# Reading a minibinder's interface with AlbB

The binder covers a mostly helical surface of AlbB, where tyrosines, leucines and sulfur-containing side chains mix with charged groups and neighbouring loops. Nothing here was measured: structures and outcomes alike are computed predictions.

Target sequence: MSSGETTTRPVAEELVLLAAYLLSCGRGLLEEPQAYGPLRCLDAGRRVLTLVEQAGLHDERLSAVRARLDDCMCGPMEYRDLPGFLDEVCGSLITALKDSELISASTGHQE

Starting binder, 65 residues: SIMEEHLKKIKKMSNKELIKEADRIEELMKTEEGEEGFILLRQFIQIDEVLVKRNPKKYAGILLP

Predicted complex (target, then binder):
Amino acid sequence: MSSGETTTRPVAEELVLLAAYLLSCGRGLLEEPQAYGPLRCLDAGRRVLTLVEQAGLHDERLSAVRARLDDCMCGPMEYRDLPGFLDEVCGSLITALKDSELISASTGHQE
Amino acid sequence: SIMEEHLKKIKKMSNKELIKEADRIEELMKTEEGEEGFILLRQFIQIDEVLVKRNPKKYAGILLP
């Protein structure tokens, strides 16, 4: 639920909140079963892709990856083949990065 | 599903109730594995997300050690 729905929070502030979440995850994982790490990473990836969309970077393939991660975290999907699932979403993300020009081919030339 | 029912429930809960529920789930997460553990972890993550959205300054990081 997005109670602010116009969500005026700057992306930079959302990144700080995400950093707090990641550091807390690392601390918590020290006391959690080892199998929890992949799911926390998957959730963090979901949150990053959500922020990419919030920042205005709209790409159909990235959105599809985010939607699959949402389903994993919030939907009926179970972790029955987590390695295979992660292979698929990582591959899709890499393909999207190569095709989308979201990442410059060299440093600093697209400012 | 269990996750859909959980989300409906926690959206109606007060912040104090959410913290109490998160504490209960966190204790179980220390030892539960497999499907039950993954359900608990996802439920805990959703509670954290709700609290942080309601008041990030108060709740960011509060549900982890």
């Amino acid at each position: 639920m997005s109670s602010g729905e116009t969500t005026t929070r700057p992306v930079a502030e959302e990144l700080v909140l995400l950093a707090a979440y990641l550091l807390s995850c690392g601390r918590g994982l020290l006391e959690e079963p080892q199998a929890y790490g992949p799911l926390r990473c998957l959730d963090a990836g979901r949150r990053v892709l959500t922020l990419v969309e919030q920042a205005g970077l709209h790409d159909e393939r990235l959105s599809a990856v985010r939607a699959r991660l949402d389903d994993c975290m919030c939907g009926p999907m179970e972790y029955r083949d987590l390695p295979g699932f992660l292979d698929e979403v990582c591959g899709s993300l890499i393909t999207a990065l190569k095709d989308s020009e979201l990442i410059s081919a060299s440093t600093g030339h697209q400012e | 599903s269990i996750m859909e029912e959980h989300l409906k429930k926690i959206k109606k809960m007060s912040n104090k109730e959410l913290i109490k529920e998160a504490d209960r789930i966190e204790e179980l997460m220390k030892t539960e594995e497999g499907e039950e553990g993954f359900i608990l972890l996802r439920q805990f993550i959703q509670i954290d997300e709700v609290l942080v959205k309601r008041n990030p300054k108060k709740y960011a990081g509060i549900l982890l050690p």

Each mutant is compared with the reference, the best design so far. AlbB residues are marked "target"; all others belong to the binder.

## 1. M29R

Is M29R harmful or helpful to the complex?

Prediction: Neither; roughly neutral, so M29 stays. In helix 2, methionine rests against target Y36 and makes a backbone hydrogen bond to it. Arginine keeps the packing but loses that bond. It pairs with target E32 while approaching the positive target R40, so gains and costs may cancel.

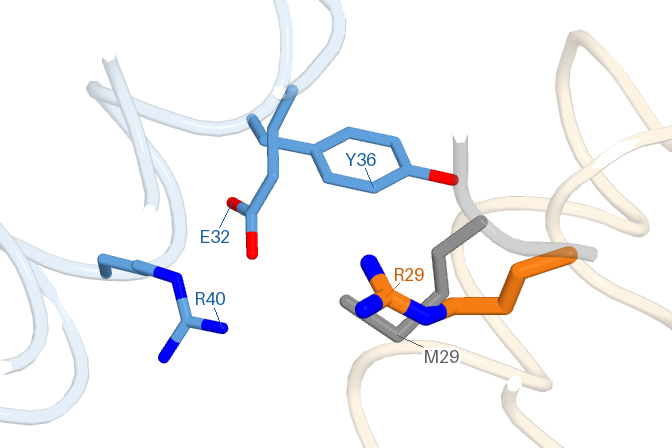
M29R beside target E32, Y36 and R40, with the old side chain gray, the new one orange and target residues blue. Dashes in these pictures mark polar contacts in a single prediction; the text follows the consensus of the predictions, so the two can differ.

## 2. I19V and L41D

Which label fits I19V with L41D: beneficial, detrimental or neutral?

Prediction: Beneficial; this becomes the reference. In helix 3, aspartate preserves leucine's contacts with target Y36 and L39 and turns simple packing against target R40 into a salt bridge. That plausibly helps, although its effect cannot be separated from I19V, which lies in helix 2 without a steady target contact.

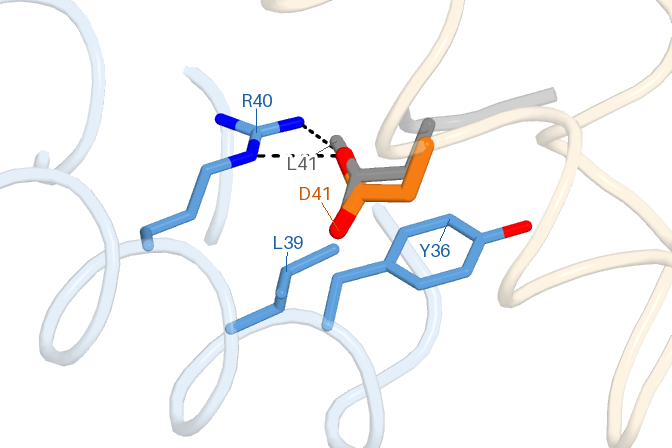
L41D with target Y36, L39 and R40.

## 3. P65Q

Would P65Q count as an affinity-maturing change?

Prediction: Yes, modelled affinity improves, and Q65 is carried forward. The binder's last residue shifts from target R27 to target S24, while neighbouring L64 gains target Y21. Removing proline's rigid ring may let the tail settle better, despite contacts lost at D48 and V52.

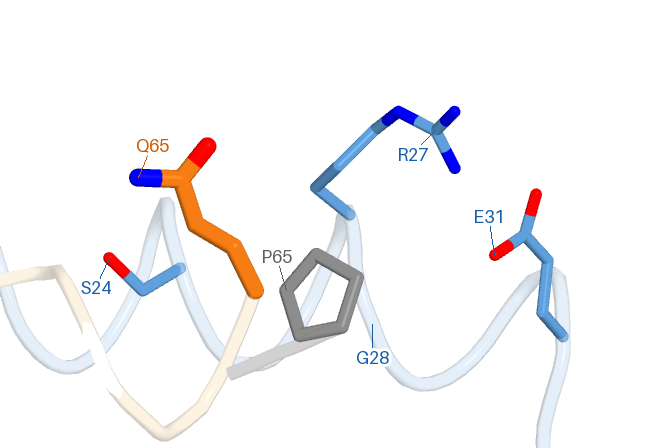
P65Q with target S24, R27, G28 and E31.

## 4. E26H and D41A

How would E26H with D41A alter engagement with the target?

Prediction: Engagement stays about level, and the reference stands. In helix 2, H26 replaces a like-charge encounter with target E32 with a hydrogen bond. A41 still touches target Y36 but gives up target L39 and the salt bridge to target R40. One change may offset the other.

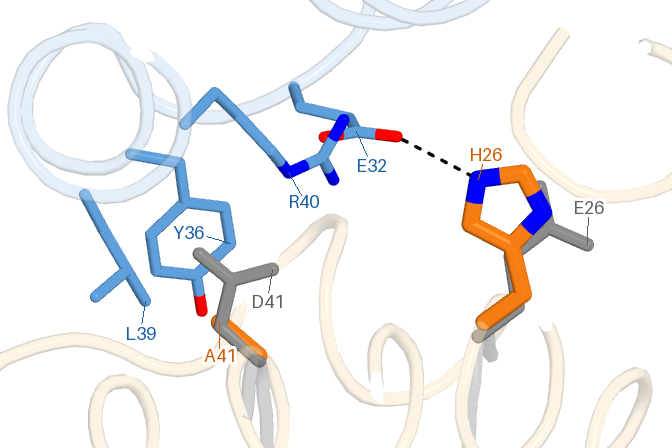
D41A and E26H with target E32, Y36, L39 and R40.

## 5. E35N

Is E35N a gain or a loss for binding?

Prediction: Seemingly a gain, and N35 is kept. Glutamate at this helix 3 position sits near the equally negative target E78. Neutral asparagine keeps the hydrogen bond to the backbone of target Y79 and adds packing against that residue, probably while relieving repulsion.

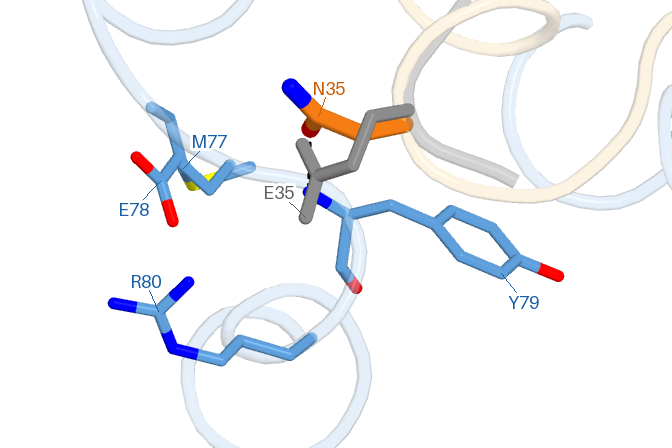
E35N with target M77, E78, Y79 and R80.

## 6. K9R, D41N, R42K and F44L

Do K9R, D41N, R42K and F44L together harm or help the complex?

Prediction: They help, and all four are adopted. N41 trades the salt bridge for hydrogen bonds to target R40 and the backbone of target Y36. K42 retains arginine's bonds to the backbone of target C72 and G75, losing the one to target M77. Position 44 only grazes target R40 either way, and position 9 in helix 1 has no steady partner. No single change can claim the credit.

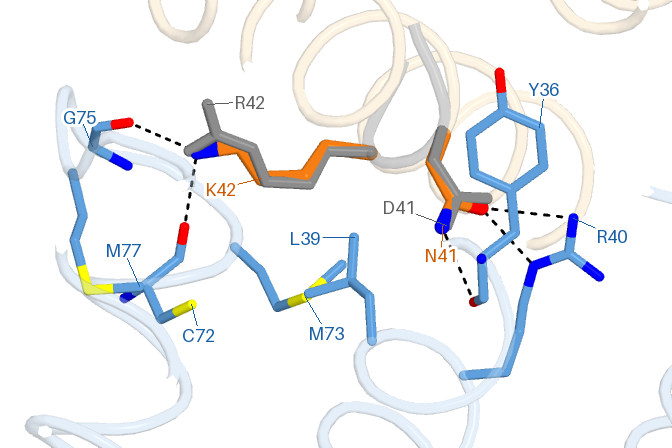
R42K and D41N with target Y36, R40, C72, G75 and M77.

## 7. M3L and Q65P

Is M3L with Q65P beneficial, detrimental or neutral?

Prediction: Strongly detrimental; neither is kept. In helix 1, L3 touches target C74 as methionine does, but L7 loses its contact there. Glutamine 65 lies against target S24 and R27, whereas proline merely brushes the latter. The tail is a likely contributor, given mutant 3.

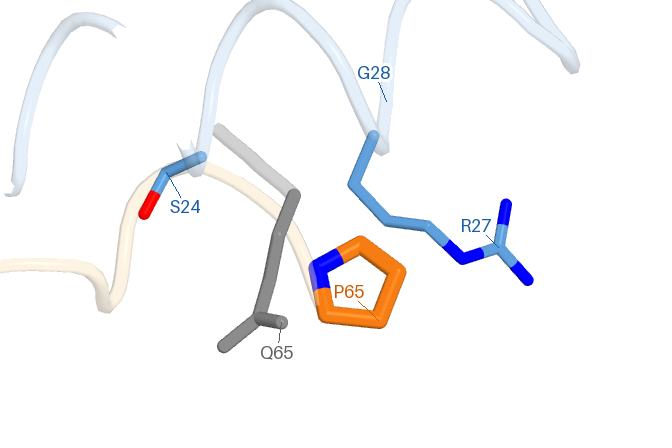
Q65P with target S24, R27 and G28.

## 8. K42R and Q65P

Would K42R with Q65P mature affinity?

Prediction: No, expected affinity erodes sharply, and the reference holds. R42 regains the bond to the backbone of target M77, but P65 abandons target S24 and R27, only skimming target G28. L64 also loses target C25. The extra bond apparently cannot make up for the lost packing.

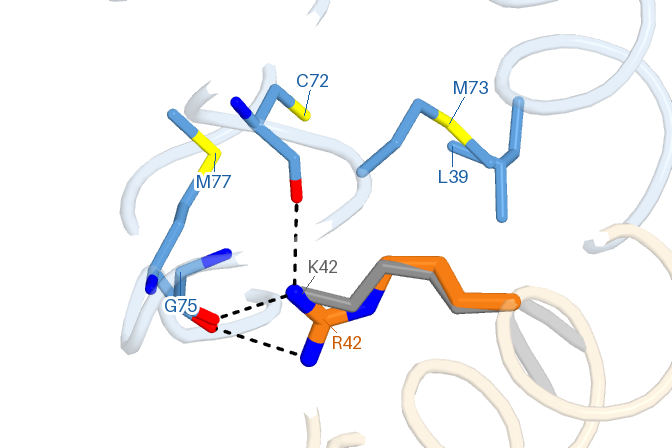
K42R with target L39, C72, M73, G75 and M77.

## 9. E26K and E33S

What would E26K with E33S do to engagement?

Prediction: They strengthen it, and both join the reference. Neither position 26 in helix 2 nor position 33 in the following loop holds a steady target contact before or after, so the contacts leave this gain unexplained.

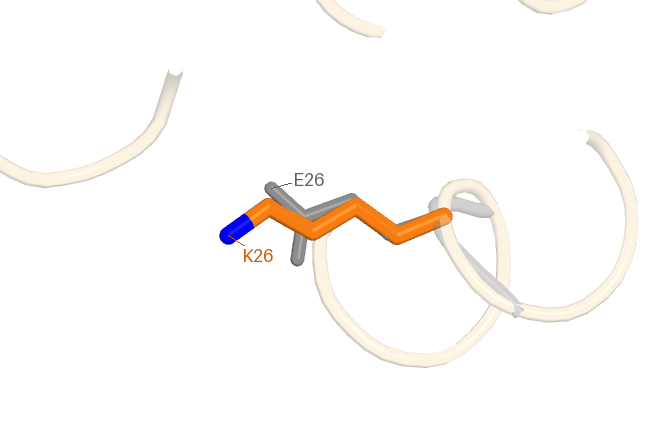
E26K, with no target residue near enough to draw.

## 10. E32V and L64E

Would you call E32V with L64E a gain or a loss for binding?

Prediction: Seemingly a loss, so both are dropped. Loop residue 32 loses its backbone hydrogen bond to target Y36. In the tail, E64 leaves leucine's place against target Y21 and C25 for target S24 and R27, which Q65 loses. A charged side chain may suit leucine's patch poorly, though either change could be responsible.

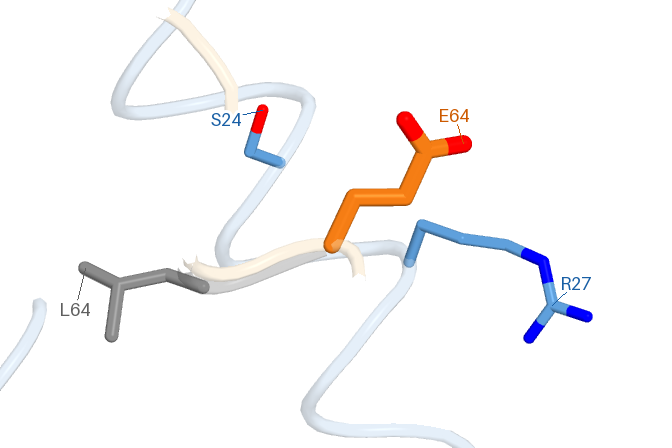
L64E with target S24 and R27, the old binder overlaid on the new pose.

## 11. N35E and N41W

Is N35E with N41W helpful or harmful to the complex?

Prediction: Very harmful; both asparagines stay. E35 keeps the same contacts but returns a negative charge beside target E78. W41 reaches target D43 and M73 while forfeiting the hydrogen bonds to target Y36 and R40. Its bulk may explain why K42 and I45 lose target L39.

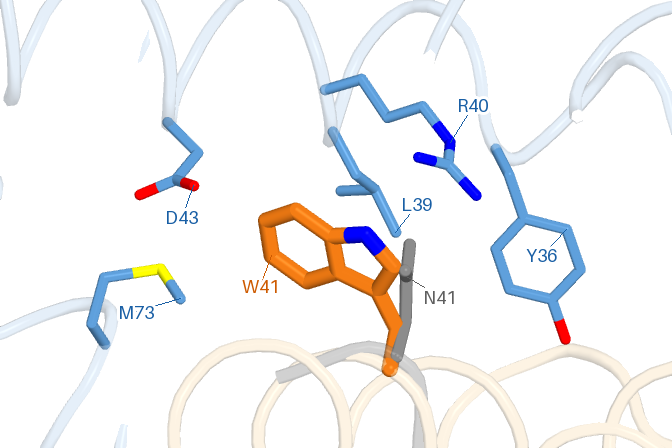
N41W with target Y36, L39, R40, D43 and M73.

## 12. F38Y

Which describes F38Y: beneficial, detrimental or neutral?

Prediction: Neutral, so F38 remains. Either ring extends from helix 3 to nestle among target L39, M77, E78, Y79 and L82. Tyrosine adds a hydrogen bond to the backbone of target M77, which perhaps only repays the cost of taking its hydroxyl out of water.

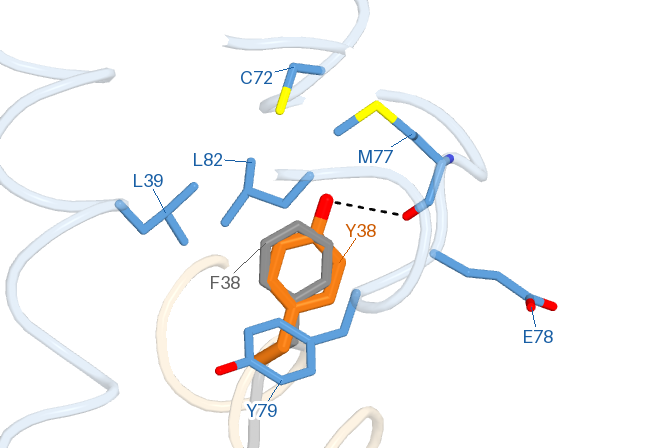
F38Y with target L39, M77, E78, Y79 and L82.

## 13. K42L, Q46Y, E49Y and G61Q

Are K42L, Q46Y, E49Y and G61Q together affinity-maturing?

Prediction: No, computed affinity falls steeply, and none is kept. In the reference, K42 and Q46 bond to the backbone of target C72, M73 and G75, E49 pairs with target R46, and loop residue G61 grazes target A20 and S24. The mutant cannot be placed reliably, so its contacts are unknown. Stripping polar anchors from helix 3 is a plausible cause.

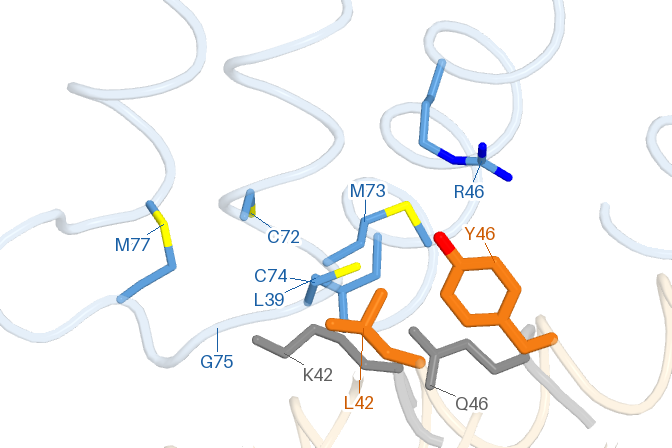
K42L and Q46Y with target L39, R46, C72, M73 and G75.

## 14. G37Y and I45V

How would G37Y with I45V affect engagement?

Prediction: They weaken it greatly, leaving the reference in place. Both sit in helix 3. The shorter V45 keeps target R40 and D43 but loses target L39 and M73. Y37 presses against target P33 and Y36, where glycine hardly touches, and may crowd out the backbone bonds from M29 and E32 to target Y36, both of which disappear.

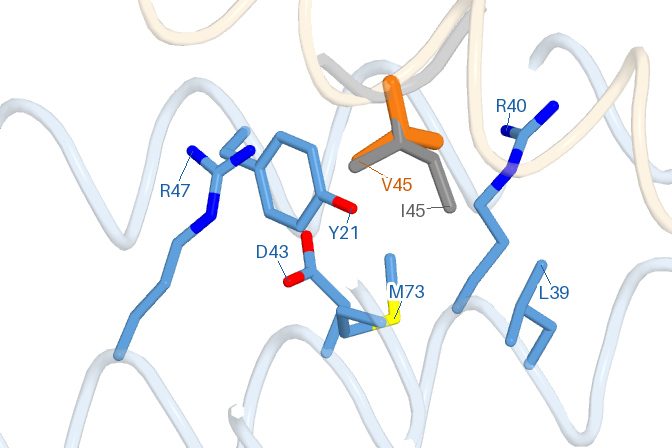
I45V with target L39, R40, D43 and M73.

## 15. K42R and Q65P

With K26 and S33 now present, is K42R with Q65P a gain or a loss for binding?

Prediction: Seemingly a loss, and the pair is discarded. R42 again adds a bond to target M77, while P65 scarcely reaches target R27 and G28, and L64 loses target C25. A looser tail is again the likely cost.

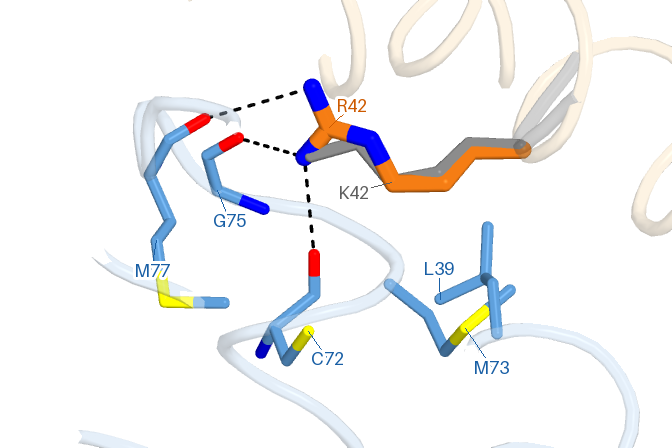
K42R beside target C72, M73, G75 and M77.

## 16. M3L and Q65P

On this same reference, does M3L with Q65P harm or help the complex?

Prediction: It harms it, so the reference is unchanged. L3 keeps target C74, and P65 meets target R27 and E31 but loses target S24. L7's packing and hydrogen bonds from K42 and Q46 to target G75 and M73 also vanish, so the cost may extend beyond the tail.

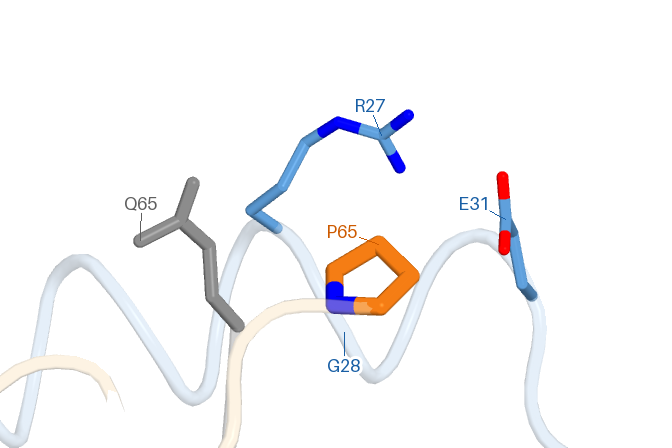
Q65P with target R27, G28 and E31, the old binder overlaid on the new pose.

## What the predictions favor

The best design is mutant 9, carrying K9R, I19V, E26K, E33S, E35N, L41N, R42K, F44L and P65Q. It is predicted to bind far better than the start, with a confidently modelled interface.

Final sequence: SIMEEHLKRIKKMSNKELVKEADRIKELMKTESGNEGFILNKQLIQIDEVLVKRNPKKYAGILLQ

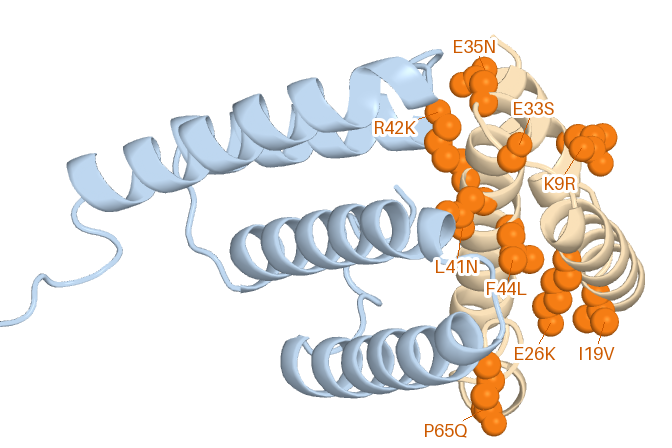
The final complex, with the target pale blue, the binder pale orange and side chains that differ from the start as orange spheres.

Helix 3 carries most of the interface. The predictions favor neutral asparagine at 35 beside target E78, an aromatic ring at 38, and a compact polar residue at 41 facing target R40. The favored design also has lysine at 42 and glutamine at 46 bonding to the target backbone, isoleucine at 45 reaching target L39 and M73, and glutamate at 49 pairing with target R46.

Around this core, M3 and L7 cover target C74, the backbone at 29 and 32 holds target Y36, and the tail fares best with hydrophobic L64 and glutamine at 65.

The clearest things to avoid are proline at 65 and glutamate at 35. Bulky rings at 37 or 41, valine at 32 or 45, an acid at 64, and hydrophobic or aromatic replacements at 42, 46 and 49 also look unfavorable, though each appears only alongside other changes.